# Editing a minibinder against the methyltransferase UbiE

The starting design was a 69-residue minibinder that laid its first helix across loops and strands of UbiE, the ubiquinone/menaquinone biosynthesis C-methyltransferase from Alphaproteobacteria. All structures and binding effects here were computed, not measured.

Target sequence: MTRDDDDQPATSSFGFTQVAREEKPRLVQDLFNRVADDYDVMNDLMSLGVHRLWKDSFVSHLRPFKGMNLLDLAGGTGDIAARVLDRTDNQADVVVCDLSEGMVRAGKKRFGARMGWVVGDALRLPFSDRHFDGVTMAFGLRNVADIDACLREIHRVLKPGGRFCCLEFSQVHWPVLDRIYEEYSFKLIPRIGAMVAKDRAAYQYLVESIRRFPPQEELVMKMRNAGFGAAKYANLSGGIAAMHSGLRVA

Starting binder: MKKIKISEEDLEAVLLRYAYYNADNPDNVKYEKQYENGELDLMELYLAVMEDIGDTIEQDEDGEFSAIQ

In silico complex, binder last:
């Protein structure tokens, strides 16, 4: 398994199955459409039931302000966007963008015009240069076909001084905690199999996409290479998840 | 690495947002108040921030600012 996209051939990874780069977005969209109702269950299993606290920490870390023009990228049904609106007394301007038409439709049904809704591709964002004060991406970056291209698009749509914040599963840095995490996964595997038995490929993709995602420092370097200044991270739950942030400087 | 010139307006935006997102340092909170009051000294803010982001912004001998990418 290669550690970054620069060393790979013209294909991108999708679990252990190599596919053409142009096919990865369709495969990811089809997968999420099949398991949309189980999304919260899968997040709870992989986060050990704390993903909601991570999202609260993430929105606090974002430090939204009244009048903030925010893009919630890969925002699904609008959970992060709604939290930002709550924190700003509905005085932020939030657009949710997701590749999944099904997620956007469900979010529109739940939240309506409280926020903007766009079906769009993170690799070719349908927004002008220098448009947003901030971009958030929670539990989405591991799924894009080309992380570096995605980061460049995020940089492009941010104003100078605009901030990118990312929340994603990452690597556990403590050997003892890592061992304990593997023990929990071992005990949970039969239950996970029983709950999603009709879609083994969806489960395999989730686990493998987490394992293939760049470690914390590598993602910082990718952010710096895309032009972000002050790029840094903070671990959540010992590195099971991490929050990354950076500013568009020029 | 590229050097990209940055306008004074863009630099002001970068510095104010940097200070905002690091406001748990009490010194940074004063810059937001100074901006609101029309009292902000941009050079003072620049010097305070350069310790944290100096590898991405530099000032040349003519006083012009550039971002390094």
């Amino acid at each position: 398994m290669t550690r970054d996209d620069d060393d790979q051939p013209a294909t991108s990874s999708f679990g252990f199955t190599q596919v053409a780069r142009e096919e990865k977005p369709r495969l990811v969209q089809d997968l999420f459409n099949r398991v949309a109702d189980d999304y919260d269950v899968m997040n709870d299993l992989m986060s050990l039931g704390v993903h909601r606290l991570w999202k609260d920490s993430f929105v606090s870390h974002l430090r939204p302000f009244k009048g903030m023009n925010l893009l919630d990228l890969a925002g699904g049904t609008g959970d992060i966007a709604a939290r930002v609106l709550d924190r700003t007394d509905n005085q932020a301007d939030v657009v949710v963008c997701d590749l999944s038409e099904g997620m956007v439709r469900a979010g529109k049904k739940r939240f309506g015009a409280r926020m903007g809704w766009v079906v769009g591709d993170a690799l070719r964002l349908p927004f002008s240069d220098r448009h947003f004060d901030g971009v958030t991406m929670a539990f989405g970056l591991r799924n894009v076909a080309d992380i570096d291209a995605c980061l460049r698009e995020i940089h492009r749509v941010l104003k100078p001084g605009g901030r990118f914040c990312c929340l994603e599963f990452s690597q556990v840095h403590w050997p003892v905690l890592d061992r304990i995490y593997e023990e929990y996964s071992f005990k949970l595997i039969p239950r996970i199999g029983a709950m999603v038995a009709k879609d083994r490929a969806a489960y395999q993709y989730l686990v493998e996409s987490i394992r293939r995602f760049p470690p914390q420092e590598e993602l910082v370097m990718k952010m710096r290479n895309a032009g972000f200044g002050a790029a840094k991270y903070a671990n959540l739950s010992g590195g099971i998840a991490a929050m990354h942030s950076g500013l568009r400087v020029a | 690495m590229k050097k990209i010139k940055i306008s004074e307006e863009d630099l002001e935006a970068v510095l104010l947002r940097y200070a905002y997102y690091n406001a748990d340092n009490p010194d940074n909170v004063k810059y937001e108040k100074q901006y609101e009051n029309g009292e902000l000294d941009l050079m003072e803010l620049y010097l305070a921030v350069m310790e944290d982001i100096g590898d991405t912004i530099e000032q040349d001998e003519d006083g012009e600012f550039s971002a390094i990418q």

Along that helix, Asp10 formed a salt bridge with target Arg130, while Val14 and Arg17 covered the area around target Gly161. Binder Tyr18, Tyr20 and Tyr21 spread over a surface including target Arg63, Phe65 and Leu247, and binder Asn22 hydrogen-bonded to target Lys232. Outside the helix, binder Ile6 and Ile57 rested against target Val249.

## 1. D10L

Here D10L lowered predicted binding. Leucine still touched target Pro160 but could not replace the aspartate's salt bridge to target Arg130, which probably explained the drop. The starting sequence remained the working design.

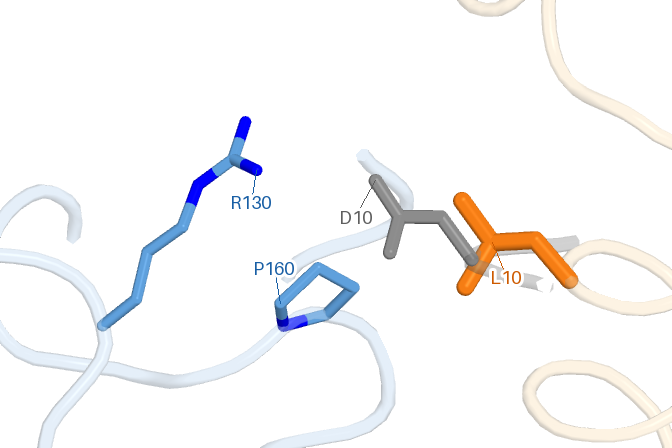
D10L beside target Arg130 and Pro160, with the old side chain gray, the new one orange and target residues blue. In every panel, a dashed line is a polar contact in that particular model; the discussion ignores those that don't recur across predictions.

## 2. Y21F

With Y21F, the modelled interaction was about as strong as before. Tyrosine had lain against target Arg63, Arg163 and Leu247; phenylalanine kept Arg163 and reached target Met68. That suggested the hydroxyl was dispensable, but the edit was not kept.

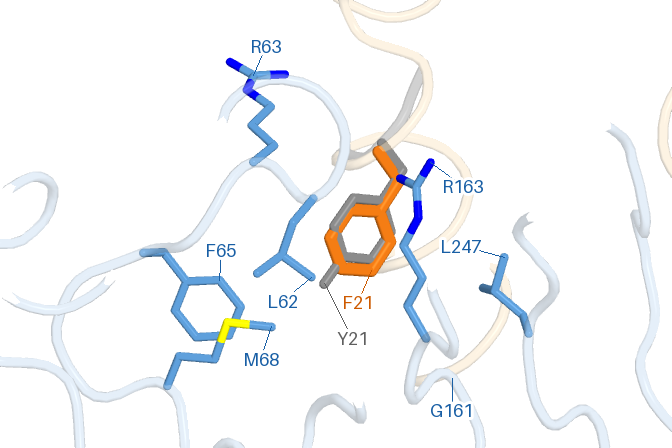
Y21F among target residues including Arg63, Met68, Arg163 and Leu247.

## 3. T56V

Bottom line on T56V: poorer predicted binding. Threonine had only grazed target Gly229 and Val249, whereas valine packed against both and against target Ala230. However, binder Tyr18 lost target Ala230 and Leu247, and binder Arg17 moved from target Phe65 toward Asp133 and the like-charged Lys159. The local gain may have come at the helix's expense.

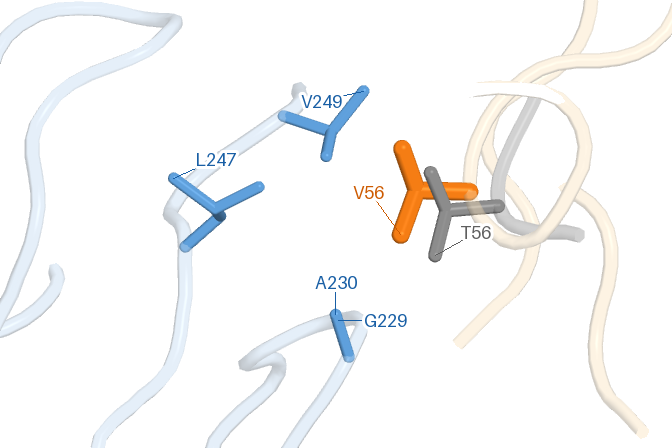
T56V near target Gly229, Ala230 and Val249, with the old binder laid onto the new pose.

## 4. E32D

E32D was worth a look, because it hardly moved predicted binding. The glutamate, in the second helix, had merely brushed target Arg63, so the shorter aspartate apparently gave up little by falling out of reach. The working design stayed unchanged.

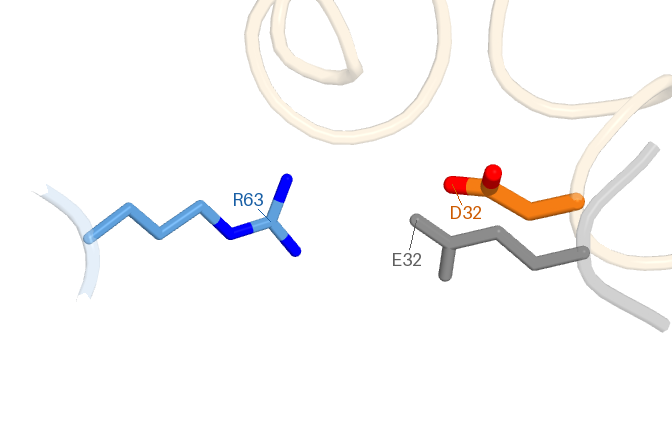
E32D near target Arg63.

## 5. Y21T and T56K

The Y21T and T56K variant was predicted to bind far less strongly, and it could not be placed reliably on the target. Removing the ring that met target Arg63, Arg163 and Leu247 was a plausible cause, but the new lysine in the binder's first strand could also have contributed.

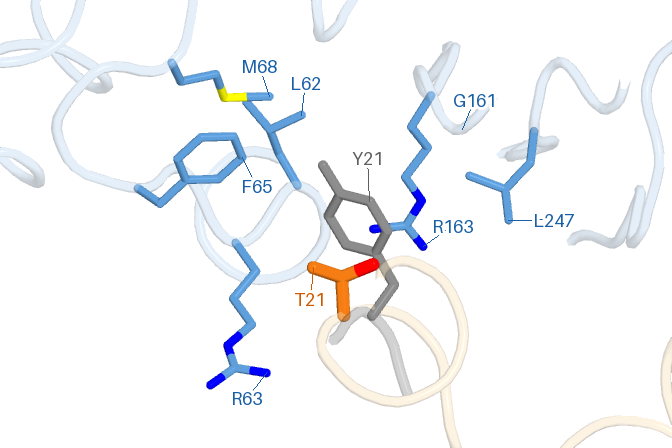
Y21T laid onto the earlier pose, near target Arg63, Arg163 and Leu247.

## 6. Y20S

Here Y20S weakened computed binding. Tyrosine had packed against target Arg63 and Phe65 and hydrogen-bonded to Arg63 through both backbone and side chain. Serine kept only the Phe65 contact, and binder Tyr18 lost its packing too, suggesting that the large ring helped seat the helix.

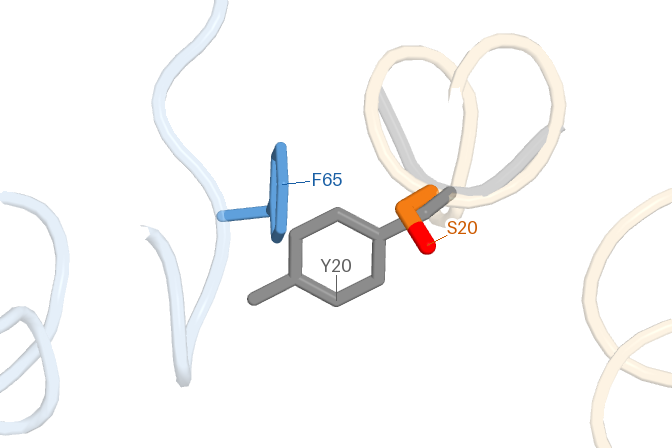
Y20S beside target Phe65, with the old binder laid onto the new pose.

## 7. K30E

Due to K30E, the predicted interaction was reinforced, and this variant became the working design. Neither lysine nor glutamate at this second-helix position held a steady target contact, although binder Thr56 now settled against target Val249. The charge reversal may have suited an arginine-rich site, but the contacts did not establish a cause.

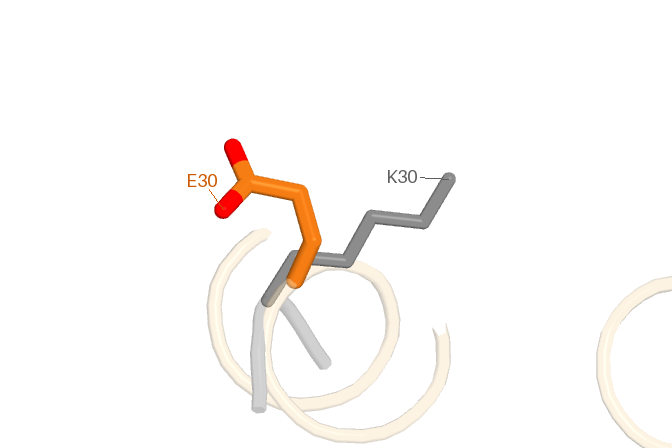
K30E, with no target residue close enough to draw.

## 8. A67Y

Bottom line on A67Y: weaker modelled binding. In the second strand, tyrosine kept alanine's contact with target Val249 and added target Ala250, while binder Thr56 came away from Val249. The bulkier ring may have disturbed its neighbours' packing.

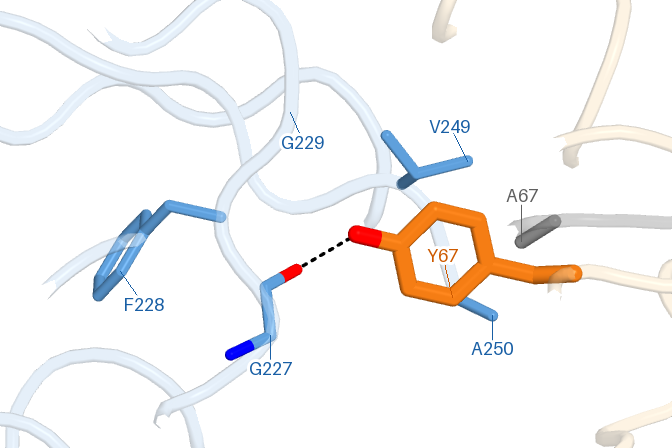
A67Y near target Gly229, Val249 and Ala250.

## 9. Y20I

Y20I was worth a look, because it sharply impaired predicted binding. Isoleucine retained the backbone hydrogen bond to target Arg63 but lost the side-chain bond and the packing against target Arg63 and Phe65. A branched hydrophobic group apparently could not stand in for tyrosine's flat ring and hydroxyl.

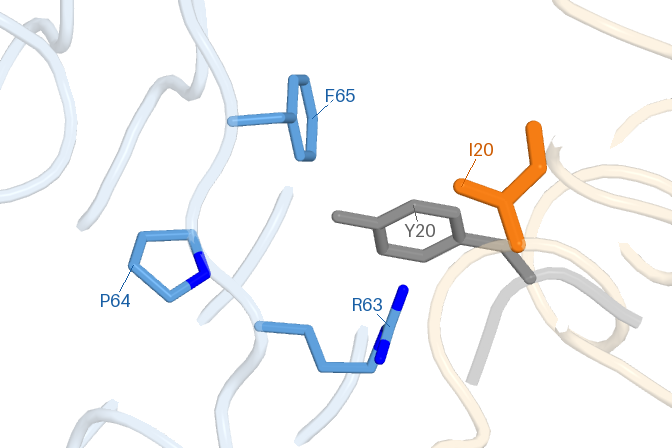
Y20I beside target Arg63, Pro64 and Phe65.

## 10. R17K and Y21W

The R17K and Y21W variant was expected to bind less strongly. Lysine kept target Gly161 but lost target Phe65. Tryptophan traded target Arg63 and Leu247 for Phe65, Met68 and a hydrogen bond to the Gly161 backbone. The new contacts apparently did not compensate, though neither edit could be blamed alone.

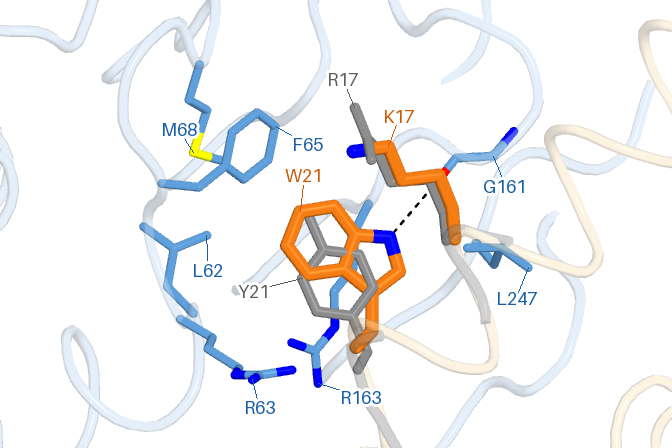
Y21W and R17K near target Phe65, Met68, Gly161 and Arg163.

## 11. Y21R

Here Y21R greatly lowered predicted binding and left no trustworthy pose. Tyrosine had sat against target Arg63 and Arg163, so replacing its ring with another positive charge probably added repulsion while removing packing.

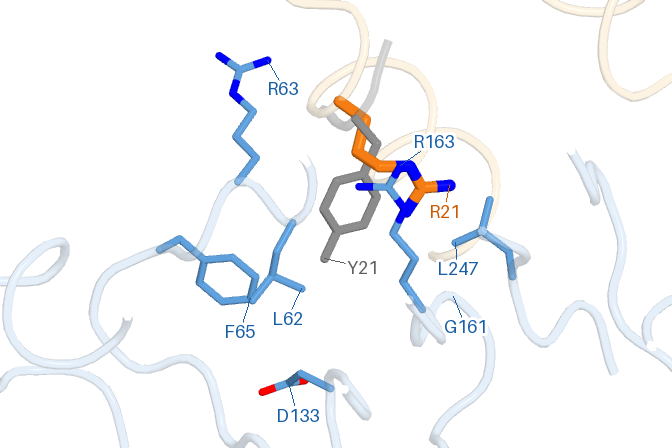
Y21R laid onto the earlier pose, near target Arg63, Arg163 and Leu247.

## 12. A23S and I57S

Due to A23S and I57S, the modelled interaction was undermined. Binder Ser23, in a loop, turned a glancing contact with target Arg63 into a hydrogen bond. But the pose shifted, and binder positions 56, 57 and 67 all let go of target Val249. Losing that packing may have outweighed the new bond, although the edits were not tested separately.

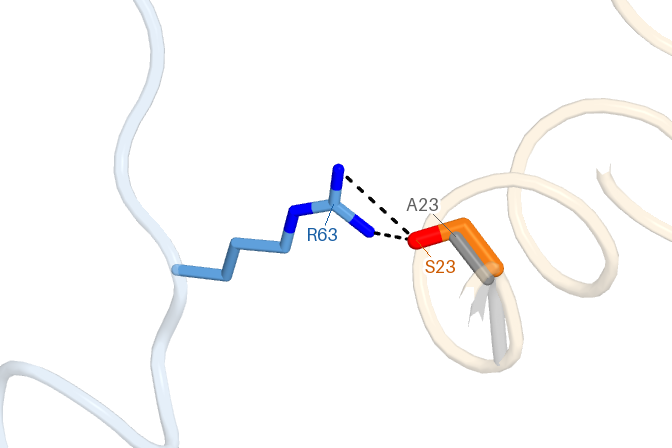
A23S beside target Arg63.

## 13. D10Q

Bottom line on D10Q: much poorer predicted binding. Glutamine lost both the salt bridge to target Arg130 and the contact with target Pro160. With a hydrophobic and a neutral polar replacement both falling short, the negative charge looked important.

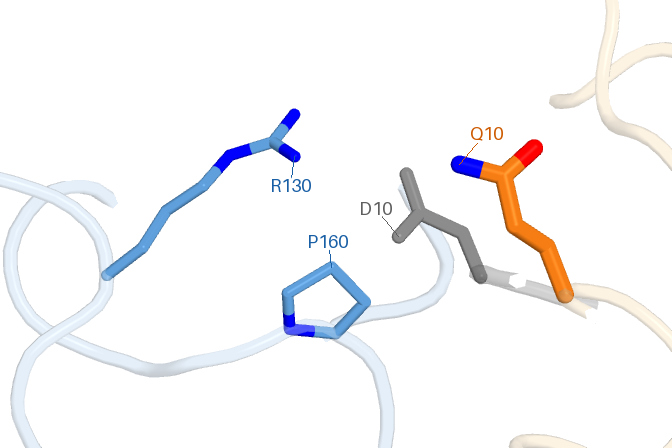
D10Q near target Arg130 and Pro160.

## 14. D55Y and F65Y

The pair D55Y and F65Y was worth a look, because it improved predicted binding. Both joined K30E in the working design.

Binder Asp55, in a loop, had made no lasting contact; tyrosine hydrogen-bonded to the backbone of target Gly227 and lay against target Gly229 and Val249. Binder Thr56, Ile57 and Ala67 left Val249, while binder Ile53 and Gln69 gained hydrogen bonds to the target backbone at Ala230 and Arg224, respectively. Binder position 65 had no steady contact before or after, so D55Y seemed the likelier contributor, but no variant isolated it.

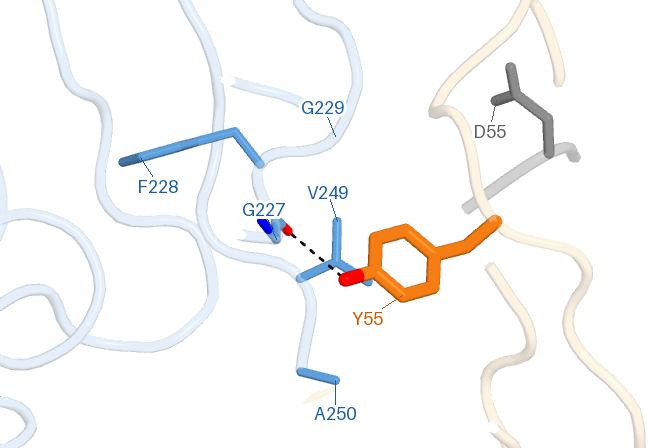
D55Y near target Gly227, Gly229 and Val249, with the old binder laid onto the new pose.

## 15. R17Y

The R17Y variant was predicted to bind far more weakly, with no dependable placement on the target. Arginine had lain against target Phe65 and Gly161, and a rigid ring may not have fitted where that flexible chain did.

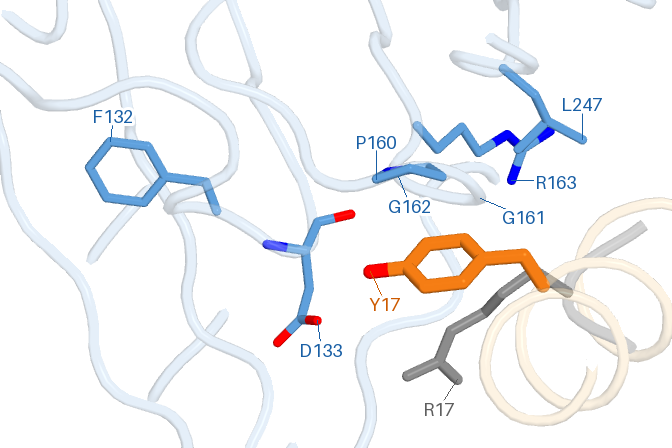
R17Y laid onto the earlier pose, near target Asp133, Pro160 and Gly161.

## 16. A19L

Here A19L raised predicted binding and was carried into the working design. Neither residue made steady contact with the target, so the contacts did not explain the gain. Leucine might have supported the first helix from within the binder.

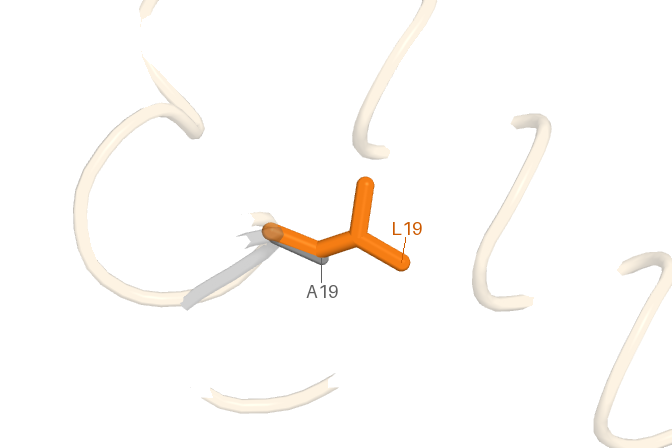
A19L, with no target residue close enough to draw.

## 17. V14I and N22Q

Due to V14I and N22Q, the computed interaction was severely undermined. Isoleucine kept valine's contacts with target Pro160, Gly161 and Val249, while glutamine lost asparagine's hydrogen bond to target Lys232. Binder Tyr55 also lost its bond to target Gly227. Each edit added just one carbon, hinting at a tight fit, though their effects could not be separated.

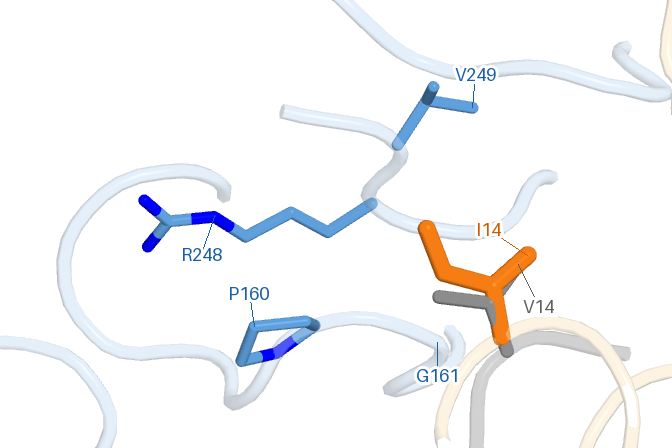
V14I beside target Pro160, Gly161 and Val249.

## 18. Y21W and A67Y

Bottom line on Y21W with A67Y: much weaker predicted binding. Tryptophan exchanged target Arg63 for Phe65 and hydrogen-bonded to the backbone of target Leu62, while tyrosine pressed more closely than alanine on target Ala250. Despite gains elsewhere, binder Tyr18 lost target Ala230 and binder Gln69 lost its bond to target Arg224. The added bulk may have unsettled the fit, but each edit's share was unclear.

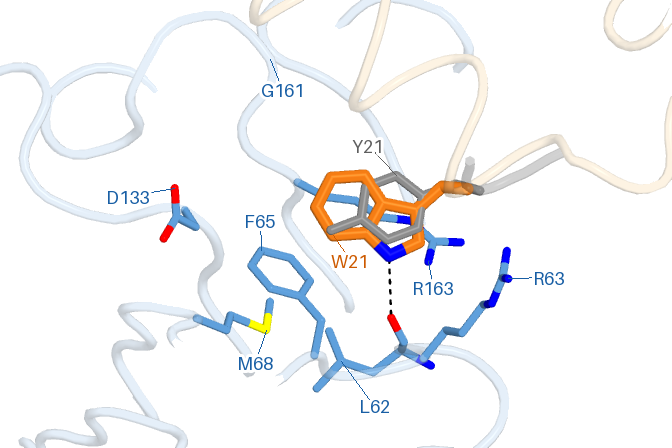
Y21W near target Leu62, Arg63, Phe65 and Arg163.

## The resulting design and what UbiE wants

The best design was variant 16, carrying A19L, K30E, D55Y and F65Y. It was predicted to bind far better than the start, with a confidently modelled interface.

Final binder: MKKIKISEEDLEAVLLRYLYYNADNPDNVEYEKQYENGELDLMELYLAVMEDIGYTIEQDEDGEYSAIQ

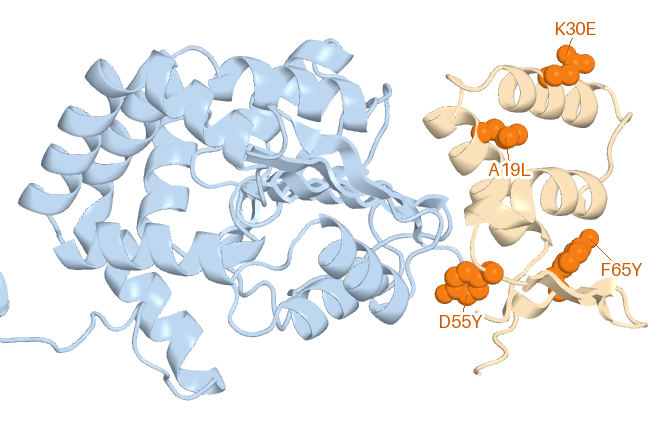
The whole final complex, with the target pale blue, the binder pale orange and side chains that differ from the start as orange spheres.

The predictions favored preserving the contact face of the binder's first helix: aspartate at 10 for target Arg130, tyrosine at 20 for target Arg63 and Phe65, and tyrosine or phenylalanine at 21 against target Arg163. They also favored keeping binder Arg17 and, on the evidence of a paired edit, Val14 and Asn22. Binder Tyr18 contributed packing but was never varied.

Beyond that face, they favored covering target Val249 and hydrogen-bonding to nearby backbone, as binder Tyr55 did when introduced with Tyr65. Leucine at 19 and glutamate at 30 helped without steady target contacts.

They disfavored neutral replacements at binder position 10, loss of the ring at 20, a positive charge at 21 and tyrosine at 17. Valine at 56, tyrosine at 67 and both variants with tryptophan at 21 also fell short despite making new contacts, so any added contact had to be weighed against those it displaced.